Student: What is the target?

Tutor: It is a DUF4258 domain-containing protein from Fusobacterium, possibly just one domain of it.

Student: Here is the target sequence: MANIFTTRRIREELDLRNLACVVGTILRNENKEDIDDLQIFNLQETTMINKQEVPERIEQIPLGYKNNQKCSVWAVKSIDPTYGEVWTIMYPSEY

And here is the starting minibinder: NNPNSSDGFILKATQKVAEFIQKNKGMSEDELREKGEEIFDEYGVFDEELIKQVIRTLIRIIVYHQ

Backbone model:
């Protein structure tokens, strides 16, 4: 069971509802097989596209609200010495 | 509806829990967890481990990371 962290920039800048959608999707996906260590989230006006490259998967997820903060957000899985498996939510420029 | 249709309810409940925590940062962690669990129940989500993970994660991000 992985812990989820954010970069400072995500915590300071990403709208709370957008962040909730990303967190919820990461955790929901833990029930699935073959989850890639890089999860891509493209936040659009009314939908969020969650995709991964290997194996290729793409899912359109309704946001349930009008999003004024169109952007791309990544979740990257790594091993932390203290916390074990960790997902870090970040902007792509922070990778 | 099939079990996969509940995935949308997971995300909606998660949004509502995040909004609740944001508005109620002064509540104890136990109170936030209880209210978060009530929200998931209202959306028909019963995966206890997932619910605990979402609530704990949102509390840490919203309350402890400001």
């Amino acid at each position: 069971m992985a812990n989820i962290f954010t970069t400072r920039r995500i915590r300071e800048e990403l709208d709370l509802r957008n962040l909730a959608c990303v967190v919820g999707t990461i955790l929901r996906n833990e029930n699935k097989e073959d989850i890639d260590d890089l999860q891509i989230f493209n936040l659009q006006e009314t939908t969020m596209i969650n995709k991964q490259e290997v194996p290729e998967r793409i899912e359109q997820i309704p946001l349930g609200y009008k999003n004024n903060q169109k952007c791309s957000v990544w979740a990257v899985k790594s091993i932390d010495p203290t916390y074990g498996e960790v997902w870090t939510i970040m902007y792509p420029s922070e990778y | 509806n099939n079990p996969n249709s509940s995935d949308g309810f997971i995300l909606k409940a998660t949004q509502k829990v995040a909004e609740f925590i944001q508005k109620n940062k002064g509540m104890s962690e136990d109170e936030l967890r209880e209210k978060g669990e009530e929200i998931f129940d209202e959306y028909g989500v019963f995966d206890e481990e997932l619910i605990k993970q979402v609530i704990r994660t949102l509390i840490r991000i919203i309350v402890y990371h400001q």

Where do they meet?

Tutor: The binder's first and third helices lie against a largely helical surface that includes the target's Leu16, Ala20, Val23, Gly24 and Leu27, bordered by charged residues and the target's N-terminal strand. Every structure and binding effect here, however believable, is computed rather than measured. Each candidate alters the template, meaning the best binder so far.

Student: What comes of aspartate in place of Glu49, glutamine in place of Arg56 and valine in place of Thr57?

Tutor: That candidate ranks far lower. In the third helix, Val57 keeps threonine's contacts with the target's Ile4 and Val23, but the shorter Asp49 loses the target's Met1, and Gln56 loses the hydrogen bond to its Asn3. Reach toward the target's N-terminus may matter.

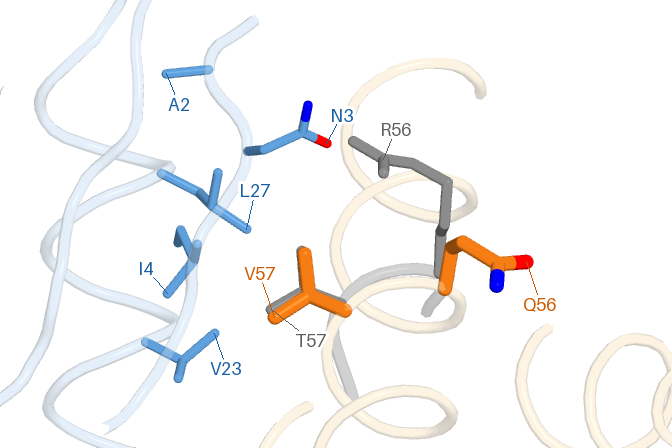
Valine in place of Thr57 and glutamine in place of Arg56 near the target's Asn3, Ile4 and Val23, with old side chains gray, new ones orange and target residues blue. Each close-up shows one of several predicted models, with close polar atoms joined by dashes; only those that persist from model to model count as bonds in the text.

Student: And arginine in place of Gln22, leucine in place of Val54 and methionine in place of Ile61?

Tutor: It ranks far lower, and the binder sits differently. Position 22, in the first helix, leaves the target's Leu16 for a salt bridge with its Glu30. Position 54 moves from the target's Leu27 to Leu16 and Arg17, and position 61 from its Thr6 to Cys21 and Ile61. A new salt bridge does not guarantee a better arrangement.

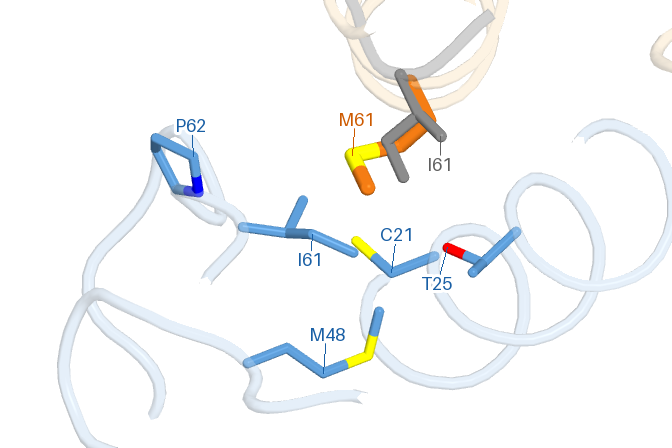
Methionine in place of Ile61 near the target's Cys21 and Ile61, with the old binder overlaid on the new pose.

Student: What about tryptophan in place of Asp7, leucine in place of Gln15 and leucine in place of Gln53?

Tutor: This ranks far lower, with no reliable placement. Asp7 in the template forms a salt bridge with the target's Arg28, while Gln15 and Gln53 hydrogen-bond to the target's Leu63 backbone and Glu30, respectively. The greasy replacements cannot reproduce those bonds, a likely cost.

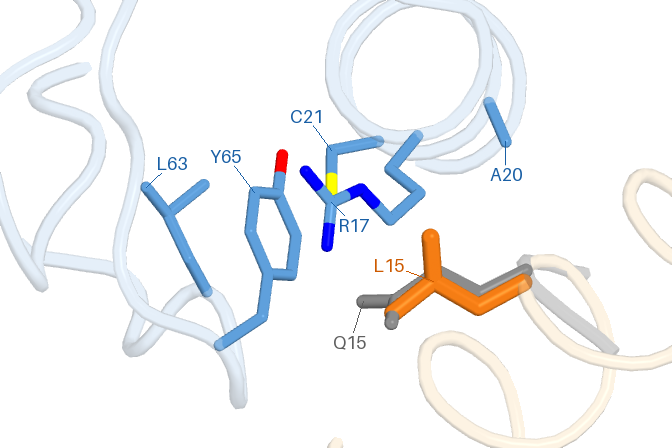
Leucine in place of Gln15, with the target's Cys21, Leu63 and Tyr65.

Student: Suppose we take asparagine in place of Gln15, serine in place of Glu49 and leucine in place of Gln66.

Tutor: The result ranks far lower. Asn15, one carbon shorter, meets the target's Arg17 but gives up its Cys21, Tyr65 and Leu63 backbone, suggesting that length matters. Ser49 only grazes the target's Met1, and terminal Leu66 remains peripheral. The binder's Gln53 also loses its bond to the target's Glu30.

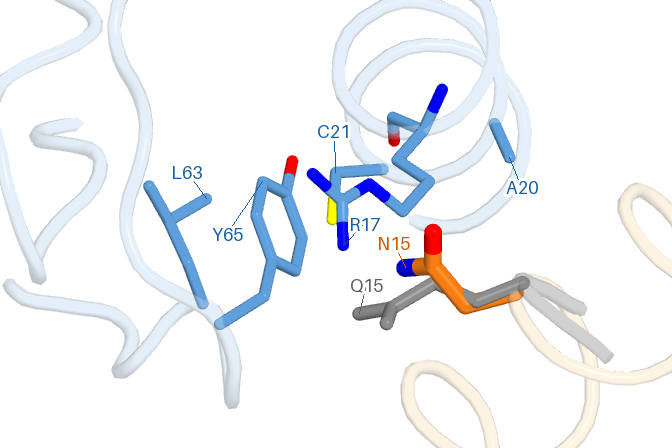
Asparagine in place of Gln15, with the target's Arg17, Cys21 and Leu63.

Student: How about isoleucine in place of Gln15, leucine in place of Gln22 and glutamine in place of Arg56?

Tutor: It ranks far lower and adopts another pose. Ile15 lands on the target's Ile4, Leu22 moves from its Leu16 to Met1 and Leu27, and Gln56 finds no lasting partner. Removing polar anchors may let the helices settle elsewhere.

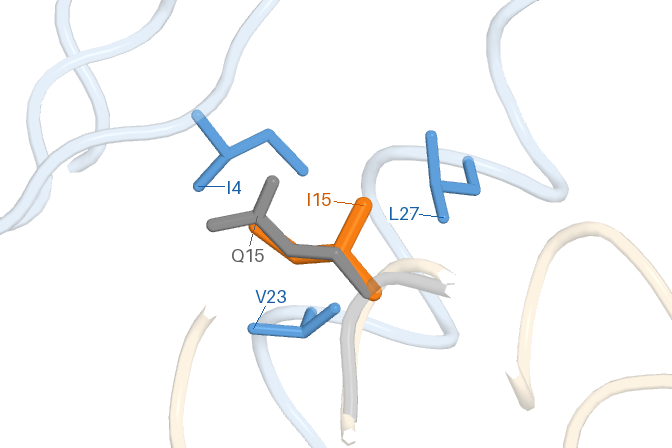
Isoleucine in place of Gln15 near the target's Ile4, with the old binder overlaid on the new pose.

Student: And alanine in place of Arg56, serine in place of Thr57 and glutamine in place of His65?

Tutor: Again the candidate ranks far lower and is repositioned. Ala56 cannot bond to the target's Asn3, and Ser57, lacking threonine's methyl group, leaves the target's Ile4 and Val23. In the binder's tail, the backbone bond at position 65 switches from the target's Arg11 to Arg28.

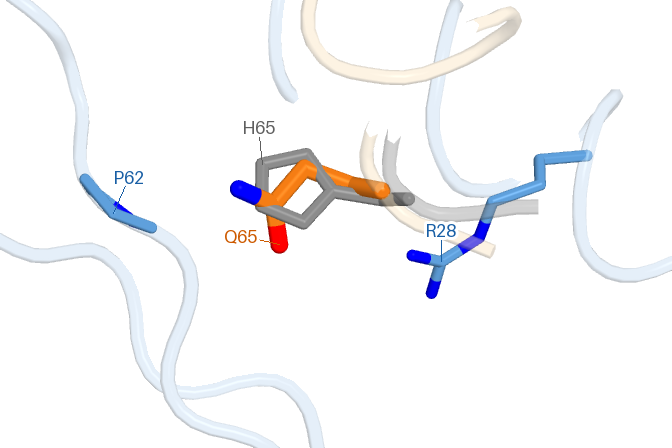
Glutamine in place of His65 near the target's Arg28, with the old binder overlaid on the new pose.

Student: What happens with valine in place of Leu11, isoleucine in place of Leu50 and tryptophan in place of His65?

Tutor: They rank far lower together, leaving the pose uncertain. The template's Leu11 rests against the target's Gly24 and Ile61, Leu50 against its Leu27, and His65 against its Arg11. Side chains branching close to the backbone may fit the leucine sites poorly, or tryptophan may crowd the tail.

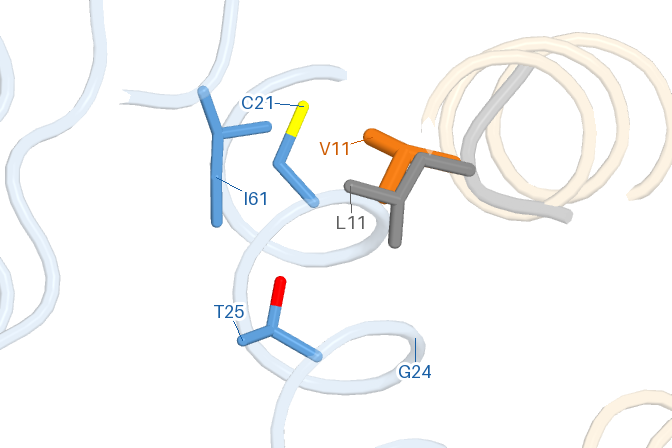
Valine in place of Leu11, with the target's Gly24 and Ile61.

Student: What of phenylalanine in place of Leu11, arginine in place of Gln53 and lysine in place of Arg60?

Tutor: This ranks higher, and all three enter the template. Phe11 keeps the target's Gly24 and Ile61 and adds its Thr25 and Arg28; glycine's lack of a side chain plausibly leaves room for the ring. Arg53 still lies along the target's Met1 and Leu27, but now forms a salt bridge with its Glu30 and a hydrogen bond to its Ala2 backbone. Lys60 trades the target's Ile4 and Phe5 for a bond to Asn3, which the binder's Arg56 releases, while the binder's Gln66 takes over the Ile4 backbone. The credit cannot be divided among them.

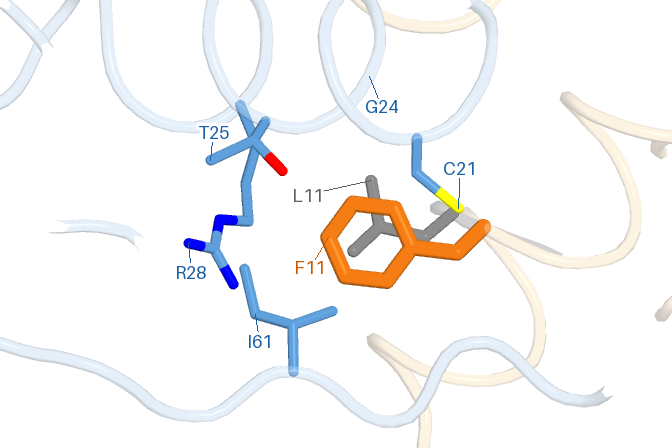
Phenylalanine in place of Leu11, with the target's Gly24, Thr25, Arg28 and Ile61.

Student: From there, what about tyrosine in place of Phe11, valine in place of Ala18 and alanine in place of Leu58?

Tutor: That ranks far lower, without a trustworthy pose. Tyrosine adds a hydroxyl that may be hard to accommodate, and valine adds bulk beside the target's Leu16. Leu58 only brushes the target's Val23, but shrinking it could loosen the binder's own core.

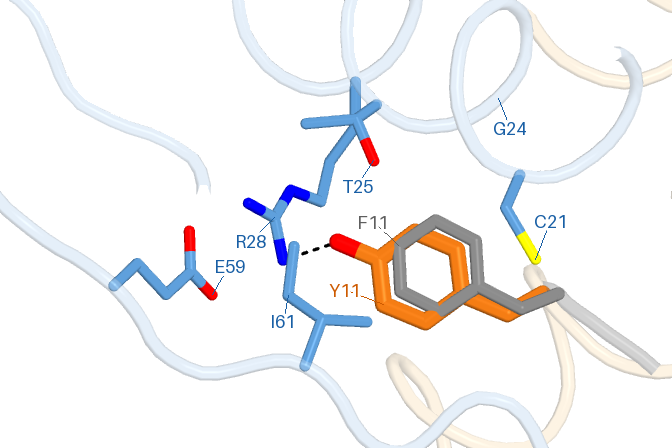
Tyrosine in place of Phe11, with the target's Gly24, Thr25 and Ile61.

Student: And isoleucine in place of Asn1, aspartate in place of Leu50 and isoleucine in place of Thr57?

Tutor: The combination ranks far lower, and its placement is unclear. The template's Asn1 touches the target's Pro62. Aspartate would bring charge against the target's greasy Leu27, and isoleucine might overfill the space by its Ile4 and Val23.

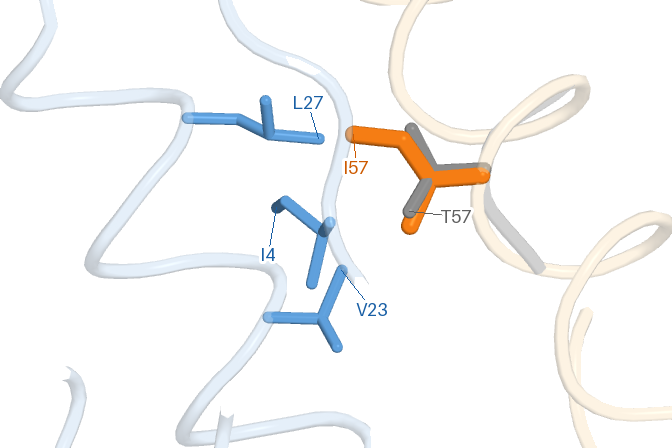
Isoleucine in place of Thr57 near the target's Ile4 and Val23, with the candidate overlaid on the earlier pose.

Student: How do methionine in place of Glu49, methionine in place of Arg53 and aspartate in place of Val54 fare?

Tutor: They rank far lower, with no dependable pose. Glu49 is by now marginal, so suspicion falls on the others: Met53 cannot form a salt bridge with the target's Glu30, and Asp54 replaces a nonpolar contact to its Leu27 with a charge.

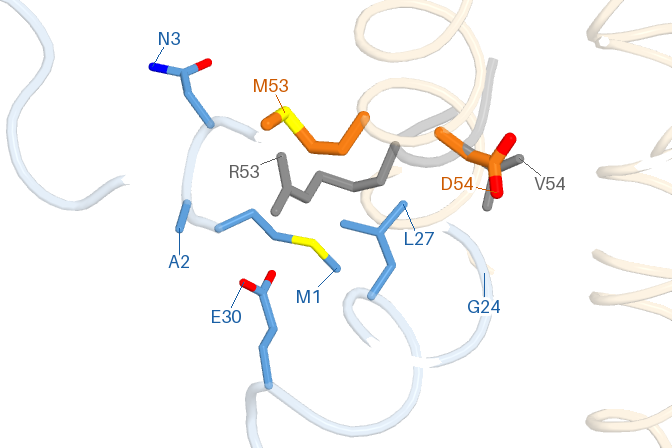
Methionine in place of Arg53 and aspartate in place of Val54, with the target's Leu27 and Glu30.

Student: What about threonine in place of Ala18, tyrosine in place of Glu19 and histidine in place of Ile61?

Tutor: This too ranks far lower and cannot be placed with confidence. In the template, Ala18 touches the target's Leu16, Glu19 skims its Leu16 and Arg17, and Ile61 meets its Thr6. Larger or more polar groups may fit badly here, though the cause is unresolved.

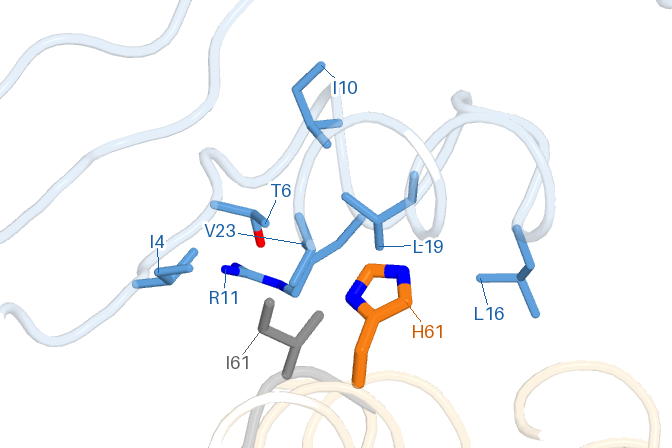
Histidine in place of Ile61, with the target's Thr6, Arg11 and Leu16.

Student: And leucine in place of Phe11, lysine in place of Glu19 and alanine in place of Val54?

Tutor: The candidate ranks far lower. Leu11 retains the target's Gly24 and Ile61 but loses its Thr25 and Arg28, and Ala54 scarcely reaches its Leu27. Lys19 brings positive charge near the target's Arg17. Thinner coverage and repulsion could both contribute.

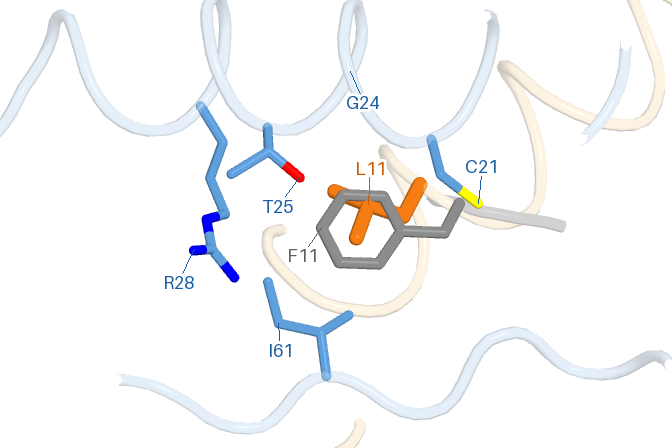
Leucine in place of Phe11, with the target's Gly24, Thr25, Arg28 and Ile61.

Student: What follows from isoleucine in place of Pro3, serine in place of Thr14 and glycine in place of His65?

Tutor: It ranks higher and becomes the template. Ile3 gives up proline's contact with the target's Pro62, while Ser14 stays against its Ala20. Gly65 exchanges histidine's contact with the target's Arg11 for a backbone hydrogen bond, perhaps helped by glycine's flexibility. The binder's Phe11 also gains the target's Cys21, and Leu50 its Arg28. Other contacts disappear, so the explanation is incomplete.

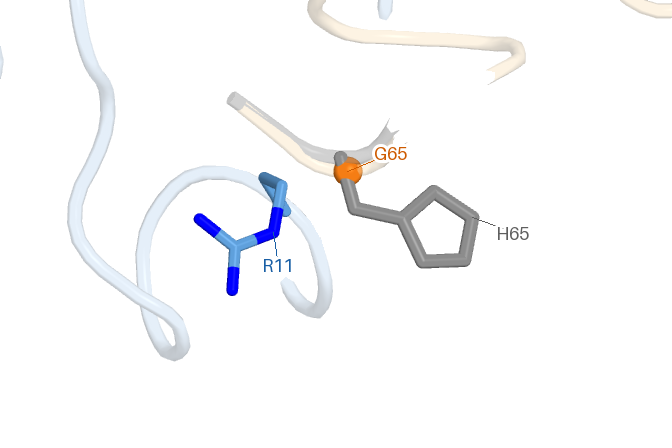
Glycine in place of His65, with the target's Arg11.

Student: Then what about isoleucine in place of Ser14, methionine in place of Gln22 and isoleucine in place of Leu50?

Tutor: That ranks far lower. Ile14 and Met22 keep the target's Ala20 and Leu16, respectively, but Ile50 loses its Leu27 and Arg28. The binder's Leu58 and Gln66 also lose contacts. Leucine's shape may matter at position 50, or the added bulk at 14 may shift the helices.

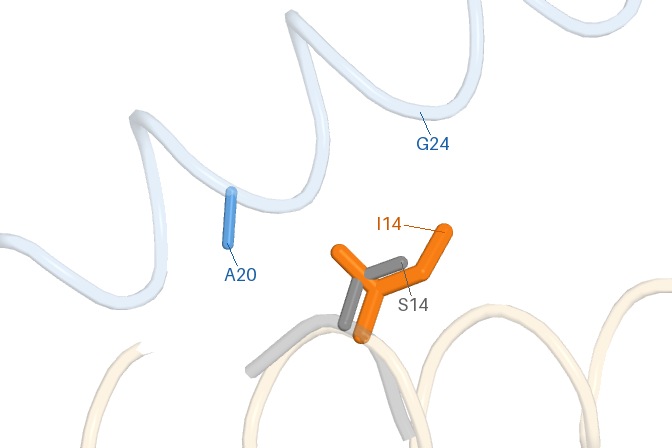
Isoleucine in place of Ser14, with the target's Ala20 and Gly24.

Student: And phenylalanine in place of Leu50, asparagine in place of Leu58 and phenylalanine in place of Gln66?

Tutor: This one ranks lower. Phe50 adds the target's Gly24 to Leu27 and Arg28, but polar Asn58 loses its Val23. Phe66 keeps the backbone bonds to the target's Thr6 and adds one to Arg11, yet cannot make glutamine's bond to the Ile4 backbone. The losses may outweigh the gains.

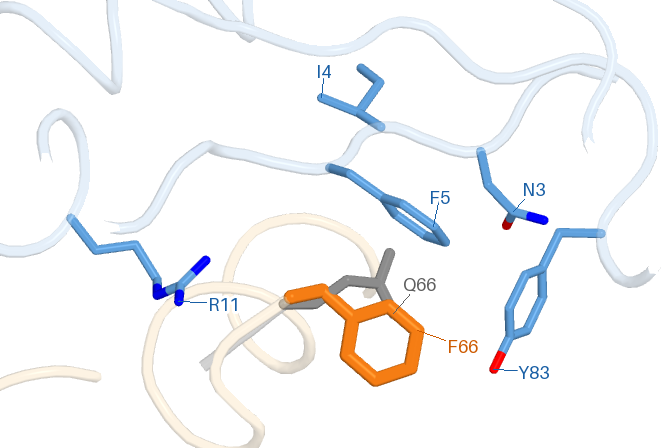
Phenylalanine in place of Gln66, with the target's Ile4, Phe5 and Arg11.

Student: How about glutamine in place of Glu19, isoleucine in place of Val54 and alanine in place of Lys60?

Tutor: It ranks about the same, so the template stays. Gln19 still meets the target's Arg17, and Ile54 keeps its Leu27 while adding Gly24. Ala60 loses what has become a faint contact with the target's Asn3. These positions seem tolerant, unless the effects cancel.

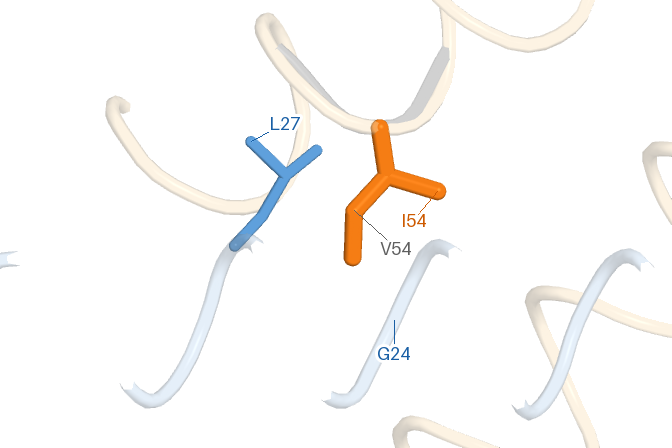
Isoleucine in place of Val54, with the target's Gly24 and Leu27.

Student: What of aspartate in place of Glu19, leucine in place of Arg53 and phenylalanine in place of Leu58?

Tutor: The set ranks far lower, its pose in doubt. Leucine cannot supply arginine's bonds to the target's Glu30 and Ala2. Aspartate may fall short of the target's Arg17, and phenylalanine may crowd its Val23.

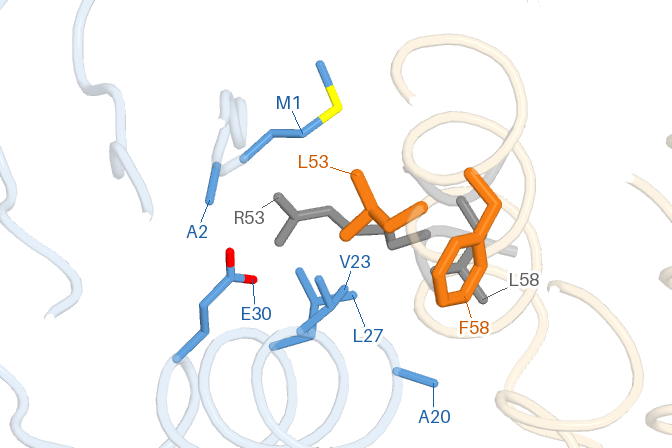
Leucine in place of Arg53 and phenylalanine in place of Leu58, with the target's Ala2, Val23 and Glu30.

Student: And glycine in place of Ala18, isoleucine in place of Gln22 and phenylalanine in place of Leu58?

Tutor: It ranks far lower. Gly18 and Ile22 remain near the target's Leu16, but Phe58 moves from its Val23 to Leu16 and Ala20. The binder's Phe11, Lys12 and Gln15 each lose a contact, suggesting a disturbed first helix, which glycine could also destabilize.

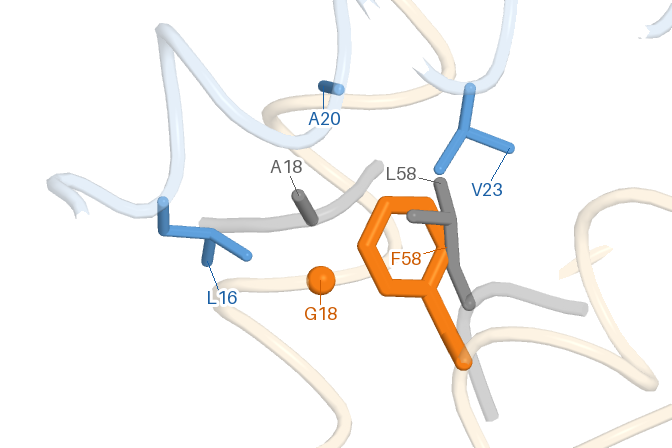
Phenylalanine in place of Leu58 and glycine in place of Ala18, with the target's Leu16, Ala20 and Val23.

Student: Which design is best overall?

Tutor: The template carrying Ile3, Phe11, Ser14, Arg53, Lys60 and Gly65. It ranks far higher than the start, with a confidently predicted interface.

Its sequence is: NNINSSDGFIFKASQKVAEFIQKNKGMSEDELREKGEEIFDEYGVFDEELIKRVIRTLIKIIVYGQ

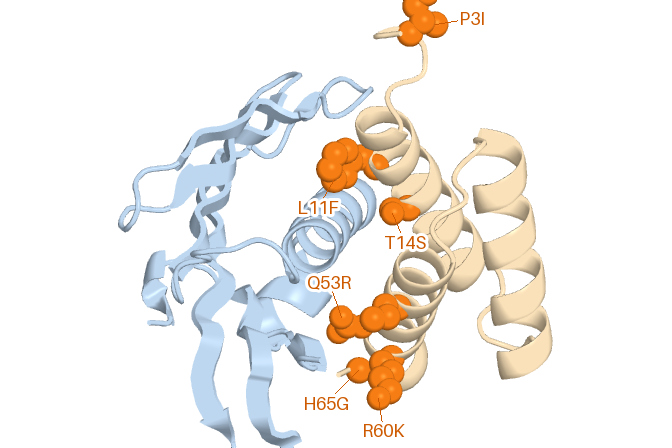
The final complex, with the target pale blue, the binder pale orange and side chains that differ from the start as orange spheres.

Student: So what does this target want?

Tutor: Substitutions always come in groups, so each preference is an inference. In the binder's first helix, the predictions favor phenylalanine at 11 over the target's Gly24, glutamine at 15 to reach the target's Arg17 and Leu63 backbones, aspartate at 7 opposite its Arg28, and small residues at 14 and 18.

In the third helix, they favor arginine at 53, pairing with the target's Glu30. Leu50, valine or isoleucine at 54, Thr57, Leu58, Ile61 and Ile62 form a mostly nonpolar face against the target's Leu27, Val23, Ile4, Thr6 and Leu16. In the tail, Gly65 and Gln66 supply hydrogen bonds to the target's Arg11, Ile4 and Thr6.

The predictions argue against placing charge beside the target's Leu27 at binder positions 50 or 54, making the binder's Gln15, Gln22 or Arg53 greasy, and giving position 58 a much smaller, bulkier or polar side chain.